# A minibinder at the surface of Francisella tularensis (d)CMP kinase

The target was (d)CMP kinase from Francisella tularensis, in a sequence that may cover only one domain: FKLLDSGAIYRLAALHCFKNNSSLENEDDVCKTLRNLYISFKIEDDLVKAFLSNQDVTKDILTEQIGMLASKVAAYPTVRAIL

The starting design was a 94-residue minibinder: VDEKKLRRATKSFIKELREFRKENVLPQALFSLYMAQIEKLSDLTKSAERVISILEQIKNIVKDFETTPYKKEAKKFVALLQKMIDTLKEIAAQ

A model of the two together, with the target as the first chain:
Amino acid sequence: FKLLDSGAIYRLAALHCFKNNSSLENEDDVCKTLRNLYISFKIEDDLVKAFLSNQDVTKDILTEQIGMLASKVAAYPTVRAIL
Amino acid sequence: VDEKKLRRATKSFIKELREFRKENVLPQALFSLYMAQIEKLSDLTKSAERVISILEQIKNIVKDFETTPYKKEAKKFVALLQKMIDTLKEIAAQ
């Protein structure tokens, strides 16, 4: 089990898109979906936890599936500008 | 004793963090990391090792923002976090 490290913000963006059934192949769809992206972090039990719309999604973003999706969305310049 | 040095260093870091916040406008995600750091540095019940671990985790997340329009702010935050980590490690080694 790996702690949050590099790419956490892009993993959060990817999870948000996945939950909203966005086409990750369409940059415009991704950007529209990310308009309501709300990311925050808290510390619980000496671990930094990641929150998406006030839901703890720390474990959800550490999956290999989300990591692959994160790499795709991180390649979009408009995504990096939104974050 | 190490406790006195730790308390003094923690007070100095909280002051530096507040000055950083005054000088920089932070987006919501970075602000939440700033607030989490302030909260944990104010909690004097934790060992230096626990605080160091938390600061390292915060640093790794802040580095992500170096690819965003907040690159300048993120680099400043990383530098401050690294200074705090290094100081606490030195105190813990004594």

Two binder helices covered the site. Helix 2 ran along target Tyr38 and the strand from target Ile39 to Ile43. Helix 3 reached from target Asp46, across the hydrophobic target residues Leu4, Phe41 and Val48, to the target segment from Ser6 to Tyr10, where a loop enters a helix. The binder loop after helix 3 met target Ala81 and Leu83.

All structures and outcomes here came from computed predictions, and no affinity was measured. Each design was made from the best one so far, called the template, and compared with it. Residues belong to the binder unless marked as the target's.

## The hydrophobic centre around target Phe41

Ala29→Met + Ile61→Tyr enlarged two side chains. Ala29, on helix 2, had rested against target Ile39, and Ile61, on helix 3, had nestled among target Leu4, Phe41 and Val48. Predicted affinity fell sharply, and the binder could not be placed reliably. Tyrosine may have been too bulky for that hydrophobic cluster, although its effect could not be separated from the methionine's.

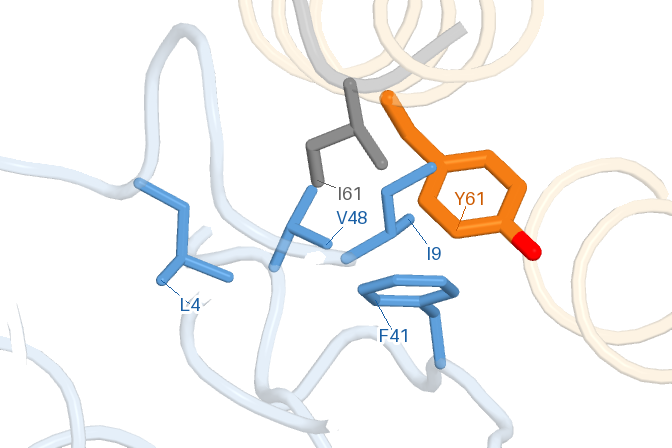
Ile61→Tyr, overlaid on the template's pose near target Leu4, Ile9, Phe41 and Val48, with the old side chain gray, the new one orange and target residues blue. These views use one predicted model apiece and draw its polar contacts as dashes; the discussion ignores those that don't recur across predictions.

Ala29→Gln + Leu33→Ile + Phe65→Tyr altered residues that had touched target Ile39, Phe41 and Ile9, respectively. The modelled interface deteriorated badly, leaving no trustworthy arrangement to inspect. New polar groups beside hydrophobic partners could have been responsible, as could isoleucine's branching close to the backbone.

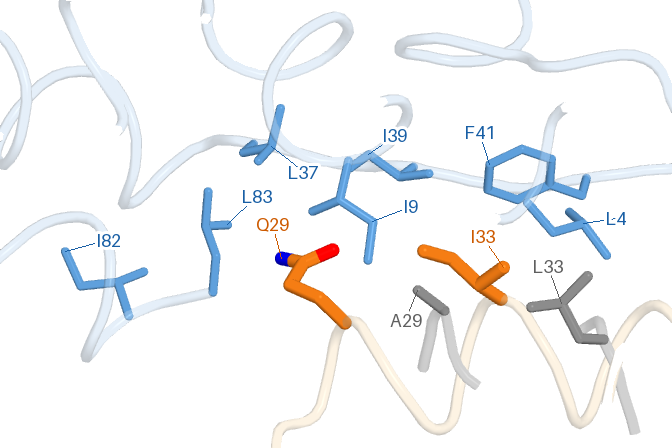
Ala29→Gln + Leu33→Ile, with target residues including Ile9, Ile39 and Phe41.

## Contacts with target Asp46, Ala81 and Ile9

Arg50→Thr shortened a helix 3 residue that had lain against target Asp46 and formed a salt bridge with it. Predicted affinity rose, and this design became the template. Thr50 still touched target Asp46, without the charge pairing. Elsewhere, Ala36 gained contact with target Lys42 and Asn60 hydrogen-bonded to target Asp5, while Gln57 lost its bond to the backbone of target Asp46. A small shift of the binder may have outweighed the lost salt bridge.

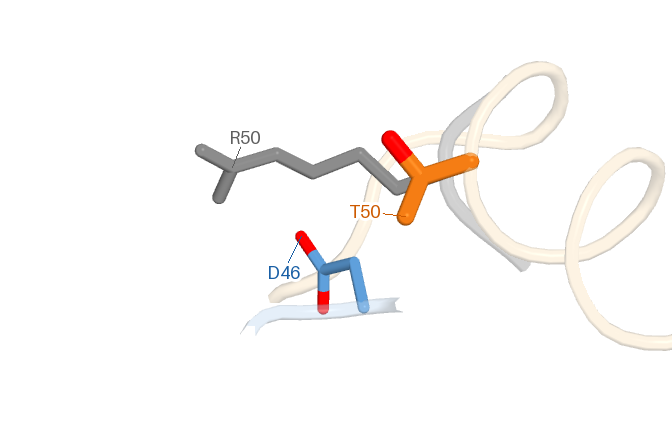
Arg50→Thr beside target Asp46.

In the loop after helix 3, Pro69→Ser replaced a ring that had leaned on target Ala81. The mutation was predicted to weaken binding greatly, and no dependable complex emerged. Proline restricts backbone motion, so this particular template may have relied on a stiff loop.

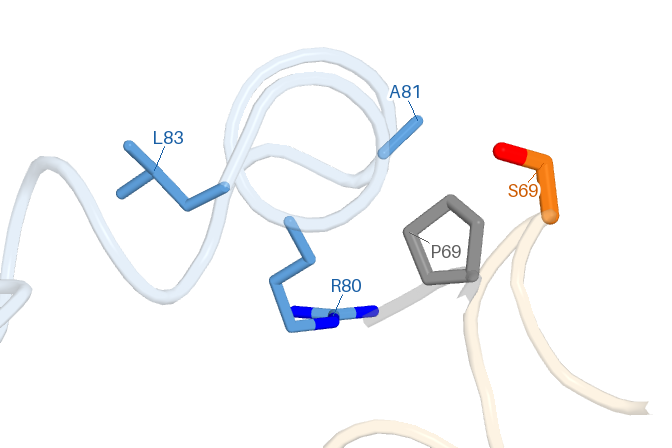
Pro69→Ser near target Arg80, Ala81 and Leu83.

Phe65→Asn put a small amide where a helix 3 aromatic ring had covered target Ile9. Predicted affinity fell steeply, with the binder's position left uncertain. Asparagine probably made a poor partner for isoleucine, whose side chain offers no hydrogen bonds to repay the burial of a polar group.

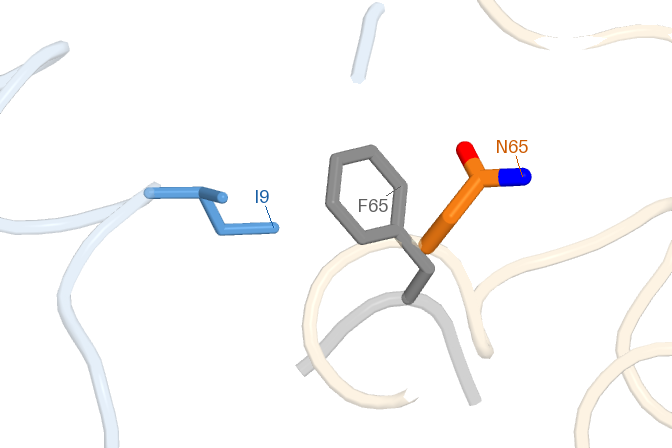
Phe65→Asn, overlaid on the template's pose beside target Ile9.

## Hydrogen bonds near target Tyr38 and Gly7

Gln28→Ser + Ala29→Ser + Pro69→Ser changed both helix 2 and the loop. Gln28 had lain against target Tyr38 and hydrogen-bonded to it, while Ala29 and Pro69 had met target Ile39 and Ala81. The combination was expected to hurt severely and gave no reliable binding geometry. Pro69→Ser had already been damaging alone on this template, so the result said little about the other serines.

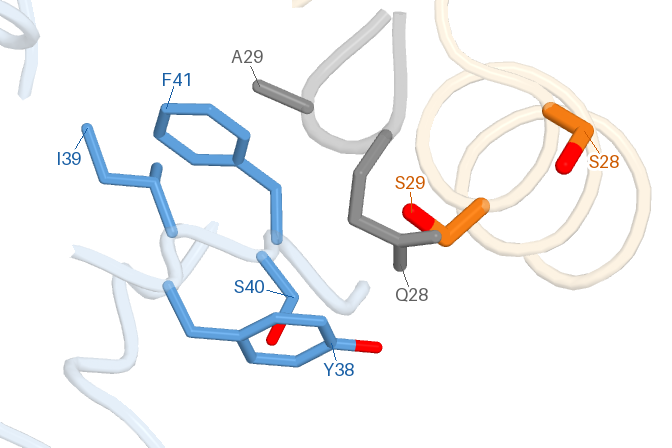
Gln28→Ser + Ala29→Ser, overlaid on the template's pose along target Tyr38 to Phe41.

Ile54→Glu + Asp64→Gln + Thr68→Val spanned helix 3 and its loop. Ile54 had touched target Ile43 and Asp46, and Thr68 target Leu83. Asp64 had sat against target Ser6, Gly7 and Ile9, hydrogen-bonding to the backbone of target Gly7, Ala8 and Ile9. The modelled interface deteriorated greatly, and no new contacts could be trusted. Aspartate suits the free backbone NH groups at the start of a helix, which the longer, neutral glutamine may have fitted poorly. Glu54 might also have repelled target Asp46.

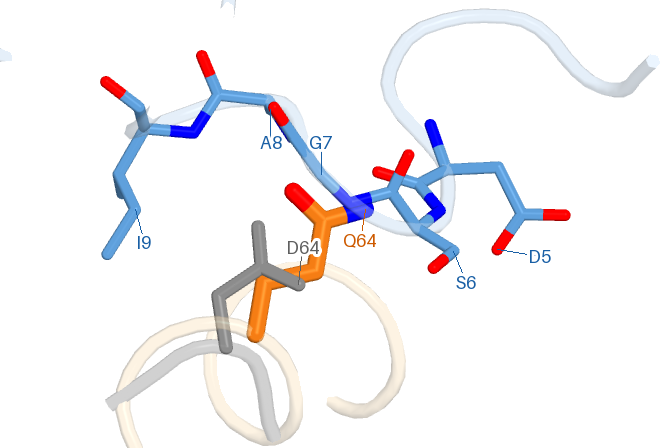
Asp64→Gln, overlaid on the template's pose beside target Asp5 to Ile9.

Leu33→Met + Asp64→Asn + Thr67→Ile changed the same aspartate, along with Leu33, which had touched target Phe41, and Thr67, which had hydrogen-bonded to target Tyr10. Predicted affinity fell far below the template's, with no credible placement. Asparagine keeps aspartate's size but lacks its charge, and isoleucine lacks threonine's hydroxyl. Weaker polar anchoring was therefore plausible, though no mutation was isolated.

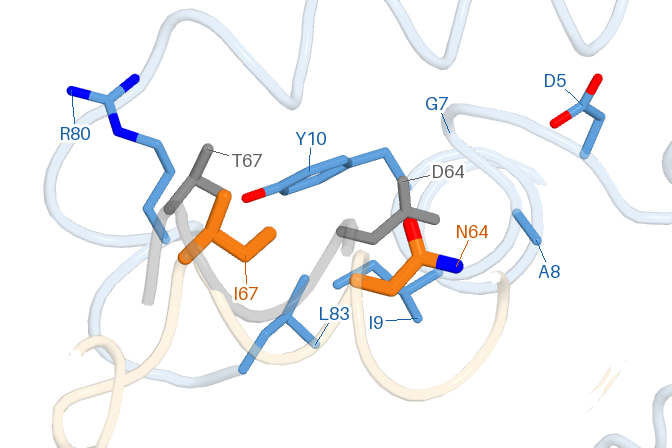
Asp64→Asn + Thr67→Ile, overlaid on the template's pose near target residues including Gly7, Ala8, Ile9 and Tyr10.

## Beside target Tyr38 and Ile39

Gln28→Ser, on its own, shortened the hydrogen-bonding partner of target Tyr38. It was predicted to weaken binding substantially, and the complex became uncertain. Serine can also form hydrogen bonds, but it probably lacked the reach and surface that glutamine had offered the tyrosine.

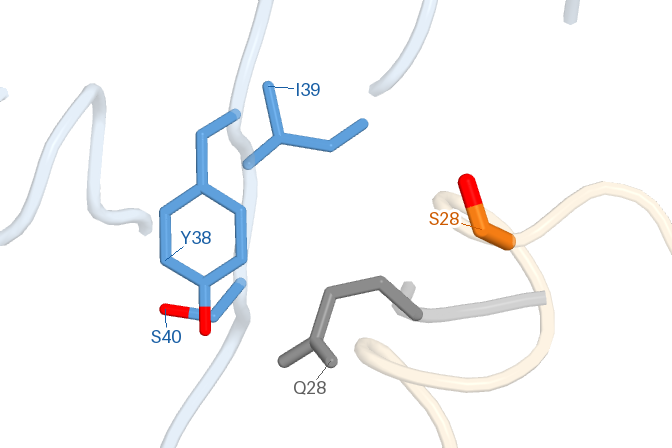
Gln28→Ser with target Tyr38, Ile39 and Ser40.

Ala29→Ser added a hydroxyl to the methyl group facing target Ile39. The modelled interface deteriorated sharply, without a well-defined pose. On this template, a polar group beside isoleucine or serine's lower preference for helices may have been costly.

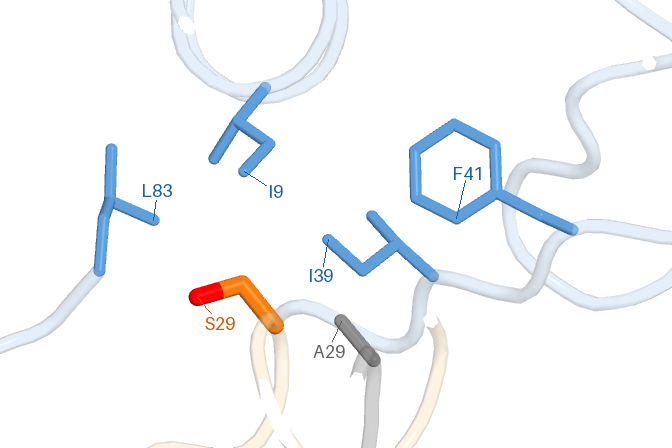
Ala29→Ser with target Ile9, Ile39, Phe41 and Leu83.

Ala29→Gly instead removed the methyl group that had touched target Ile39. Predicted affinity again fell heavily, and the binder had no convincing placement. Glycine offers no side chain for packing and tends to loosen helices, either of which could explain the loss.

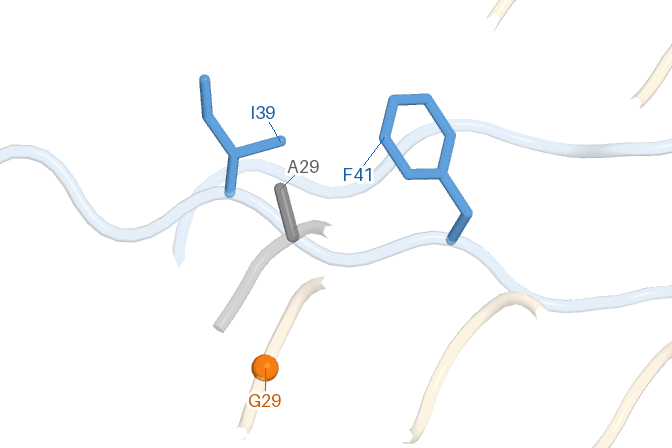
Ala29→Gly, overlaid on the template's pose beside target Ile39 and Phe41.

## Helix 2 along the target strand

Gln37→Ala + Lys40→Ala trimmed two long polar side chains on helix 2. Gln37 had only grazed target Ile43, whereas Lys40 had rested on it. The modelled interface improved, and both alanines joined Thr50 in the template. Ala37 made no lasting target contact and Ala40 scarcely reached target Ile43, but Glu39 now lay against that residue. Ser32 gained packing against target Phe41, and Gln57 recovered its bond to the backbone of target Asp46, while the contacts of Ala36 with target Lys42 and Asn60 with target Asp5 disappeared. Together, the small, helix-favoring alanines may have let helix 2 settle better along the strand.

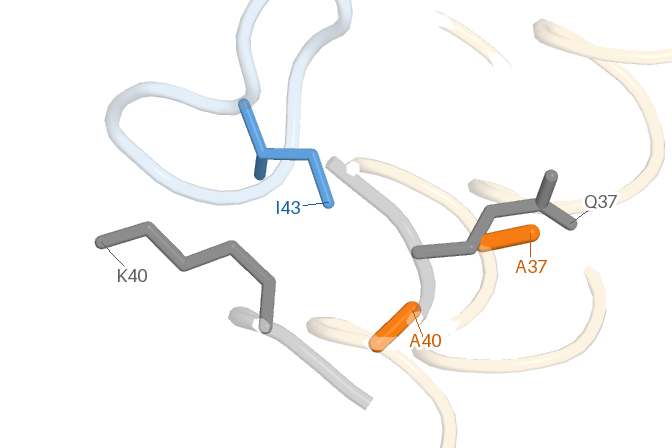
Gln37→Ala + Lys40→Ala near target Ile43.

Ser32→Leu + Thr50→Arg restored arginine where threonine had touched target Asp46, and replaced a serine that had fitted against target Ser40 and Phe41, bonding to the latter's backbone. The pair was expected to hurt greatly. Arg50 regained its salt bridge, but Leu32 kept only the contact with target Ser40. Ala29 also parted from target Ile39, and Gln57 from target Leu47. Leucine was the likelier cause, since its side chain cannot form the hydrogen bond and may have wedged the helix away, but it was not tested alone.

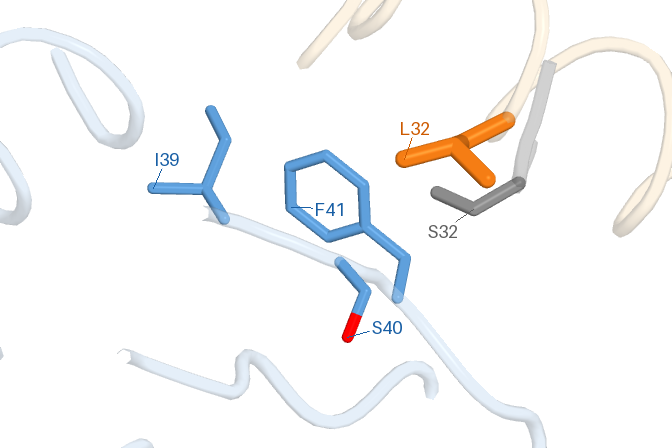
Ser32→Leu against target Ile39, Ser40 and Phe41.

Ser32→Arg + Leu33→Phe + Phe65→Ile changed that backbone-bonded serine together with residues that had covered target Phe41 and Ile9. Predicted affinity fell drastically, and no reliable complex was obtained. Two larger neighbours on helix 2 may have crowded the strand, while the role of Ile65 remained unresolved.

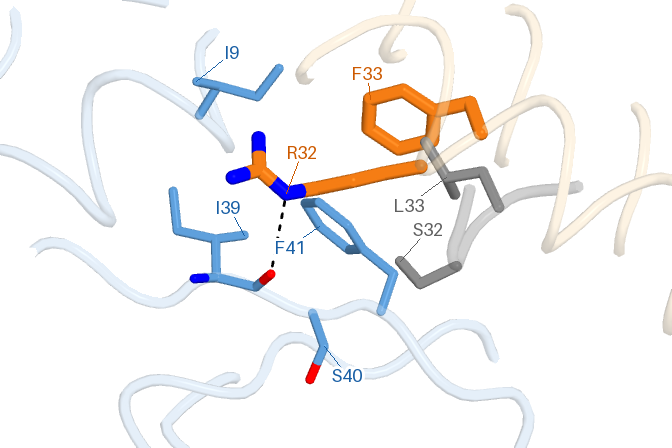
Ser32→Arg + Leu33→Phe with target Ile9, Ile39, Ser40 and Phe41.

Ala29→Met + Phe65→Val enlarged the residue facing target Ile39 and shrank the one facing target Ile9. Predicted affinity was essentially unchanged, so the template was kept. Met29 maintained contact with target Ile39, while Val65 only brushed target Ile9. Hydrogen bonds from Gln57 to the backbone of target Asp46 and from Asp64 to that of target Ile9 were lost. Added hydrophobic bulk at one position may have offset its removal at the other. Position 29 could evidently hold a large residue in some settings.

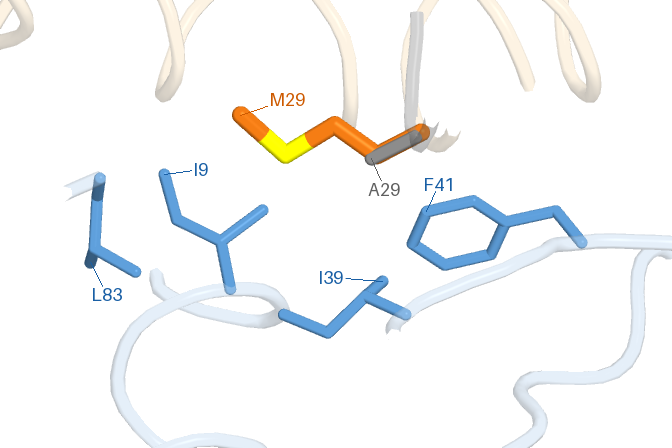
Ala29→Met among target Ile9, Ile39, Phe41 and Leu83.

## Helix 3 and the adjoining loop

Ile61→Val + Asp64→Pro + Tyr70→His altered the isoleucine among target Leu4, Phe41 and Val48, the aspartate bonded to the backbone of target Gly7 to Ile9, and a loop tyrosine lying on target Leu83. The modelled interface deteriorated. Val61 no longer reached target Val48, His70 hardly met target Leu83, and Thr67 lost its bond to target Tyr10. Pro64 touched target Ser6 and Ile9 but made none of aspartate's hydrogen bonds, which probably contributed to the decline.

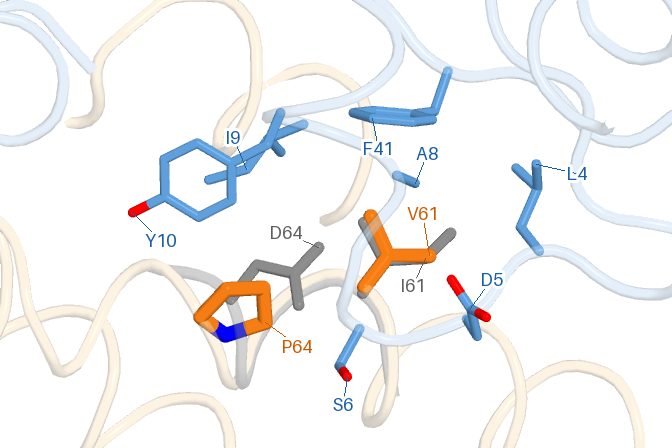
Ile61→Val + Asp64→Pro with target residues including Leu4, Ser6, Ile9 and Phe41.

Ala29→Ser + Thr50→Arg + Pro69→Ser revisited residues that had touched target Ile39, Asp46 and Ala81, respectively. This design was predicted to strengthen binding and became the template. Ser29 stayed against target Ile39, Arg50 restored the salt bridge to target Asp46, and Ser69 hydrogen-bonded to the backbone of target Ala81. The added polar contacts may have helped, though no single mutation could be credited.

Each serine had been very damaging on an earlier template, and removing Arg50 had once been favorable. The contacts did not fully explain this reversal. Perhaps the binder carrying Ala37 and Ala40 was seated securely enough to accommodate changes that had previously unsettled it.

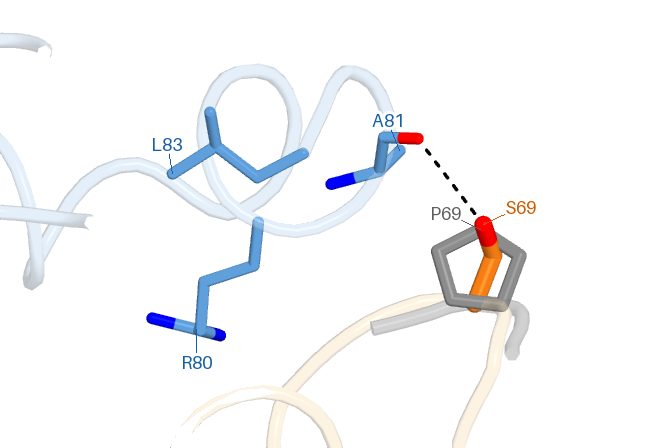
Pro69→Ser beside target Arg80, Ala81 and Leu83.

Ile61→Val, now alone, took one carbon from the side chain touching target Leu4, Phe41 and Val48. Predicted affinity held about level, and the template retained isoleucine. Val61 kept target Leu4 and Phe41 but lost target Val48, and Arg50 lost its packing against target Asp46. The contact between position 61 and target Val48 thus seemed dispensable, suggesting that Pro64 or His70 had mattered more in the earlier design containing Val61.

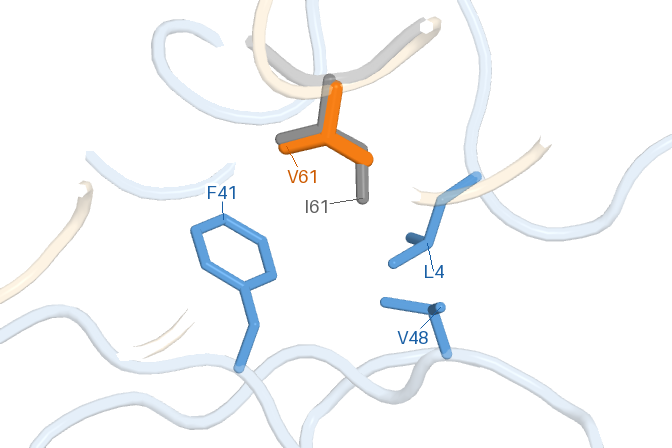
Ile61→Val among target Leu4, Phe41 and Val48.

Glu39→Asp + Thr67→Phe + Tyr70→Ser replaced a contact with target Ile43, a hydrogen bond to target Tyr10 and a contact with target Leu83, respectively. Predicted affinity fell. Asp39 only skimmed target Ile43, Phe67 made glancing contact with target Tyr10 and Arg80, and Ser70 had no consistent partner. The shorter side chains probably lacked reach, and phenylalanine had no hydroxyl to offer, but the individual costs were unknown.

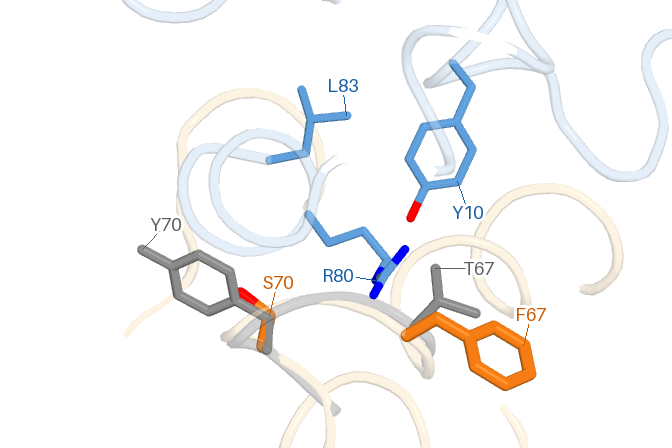
Thr67→Phe + Tyr70→Ser near target Tyr10, Arg80 and Leu83.

## The whole interface

The best design carried Ala29→Ser + Gln37→Ala + Lys40→Ala + Pro69→Ser relative to the start, with position 50 returned to arginine. Its modelled interface was greatly improved over the starting one and was predicted with confidence.

Its sequence was: VDEKKLRRATKSFIKELREFRKENVLPQSLFSLYMAAIEALSDLTKSAERVISILEQIKNIVKDFETTSYKKEAKKFVALLQKMIDTLKEIAAQ

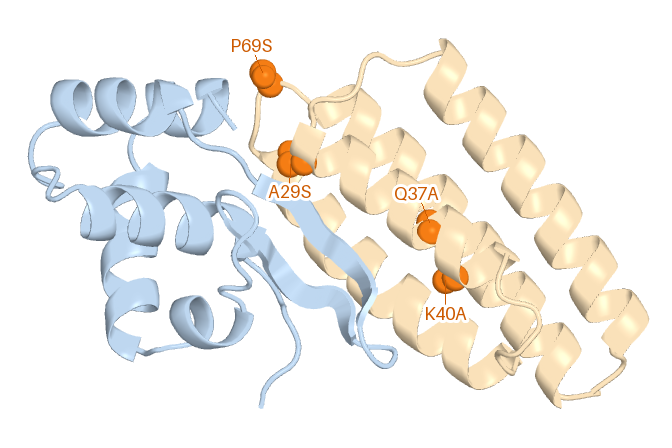
The final complex, with the target pale blue, the binder pale orange and side chains that differ from the start as orange spheres.

## What the target wants from a binder

The predictions favored a hydrophobic centre, with Leu33 and Ile61 on target Phe41, Ile54 on target Ile43 and Phe65 on target Ile9. Valine was tolerated at 61, and at 65 alongside Met29, whereas asparagine at 65 was strongly disfavored. Tyrosine at either position appeared only in combinations predicted to bind much more weakly.

Around this centre, the predictions favored polar side chains that reached the target's backbone: a small serine at 32 for target Phe41, glutamine at 57 for target Asp46 and Val48, and aspartate at 64 for target Gly7 to Ile9. Every design replacing Ser32 or Asp64 lost predicted affinity, although each carried other mutations. Position 28 appeared to need glutamine's length beside target Tyr38. The best design also kept the Thr67 hydroxyl at target Tyr10 and the Tyr70 ring on target Leu83.

Along helix 2, the predictions favored alanines at 37 and 40 together, and argued against bulk at 32 or glycine at 29. Preferences at 29, 50 and 69 depended on context. Ser29, Arg50 and Ser69 were favored as a set once those alanines were present, so a mutation expected to hurt on one template could still be worth testing on another.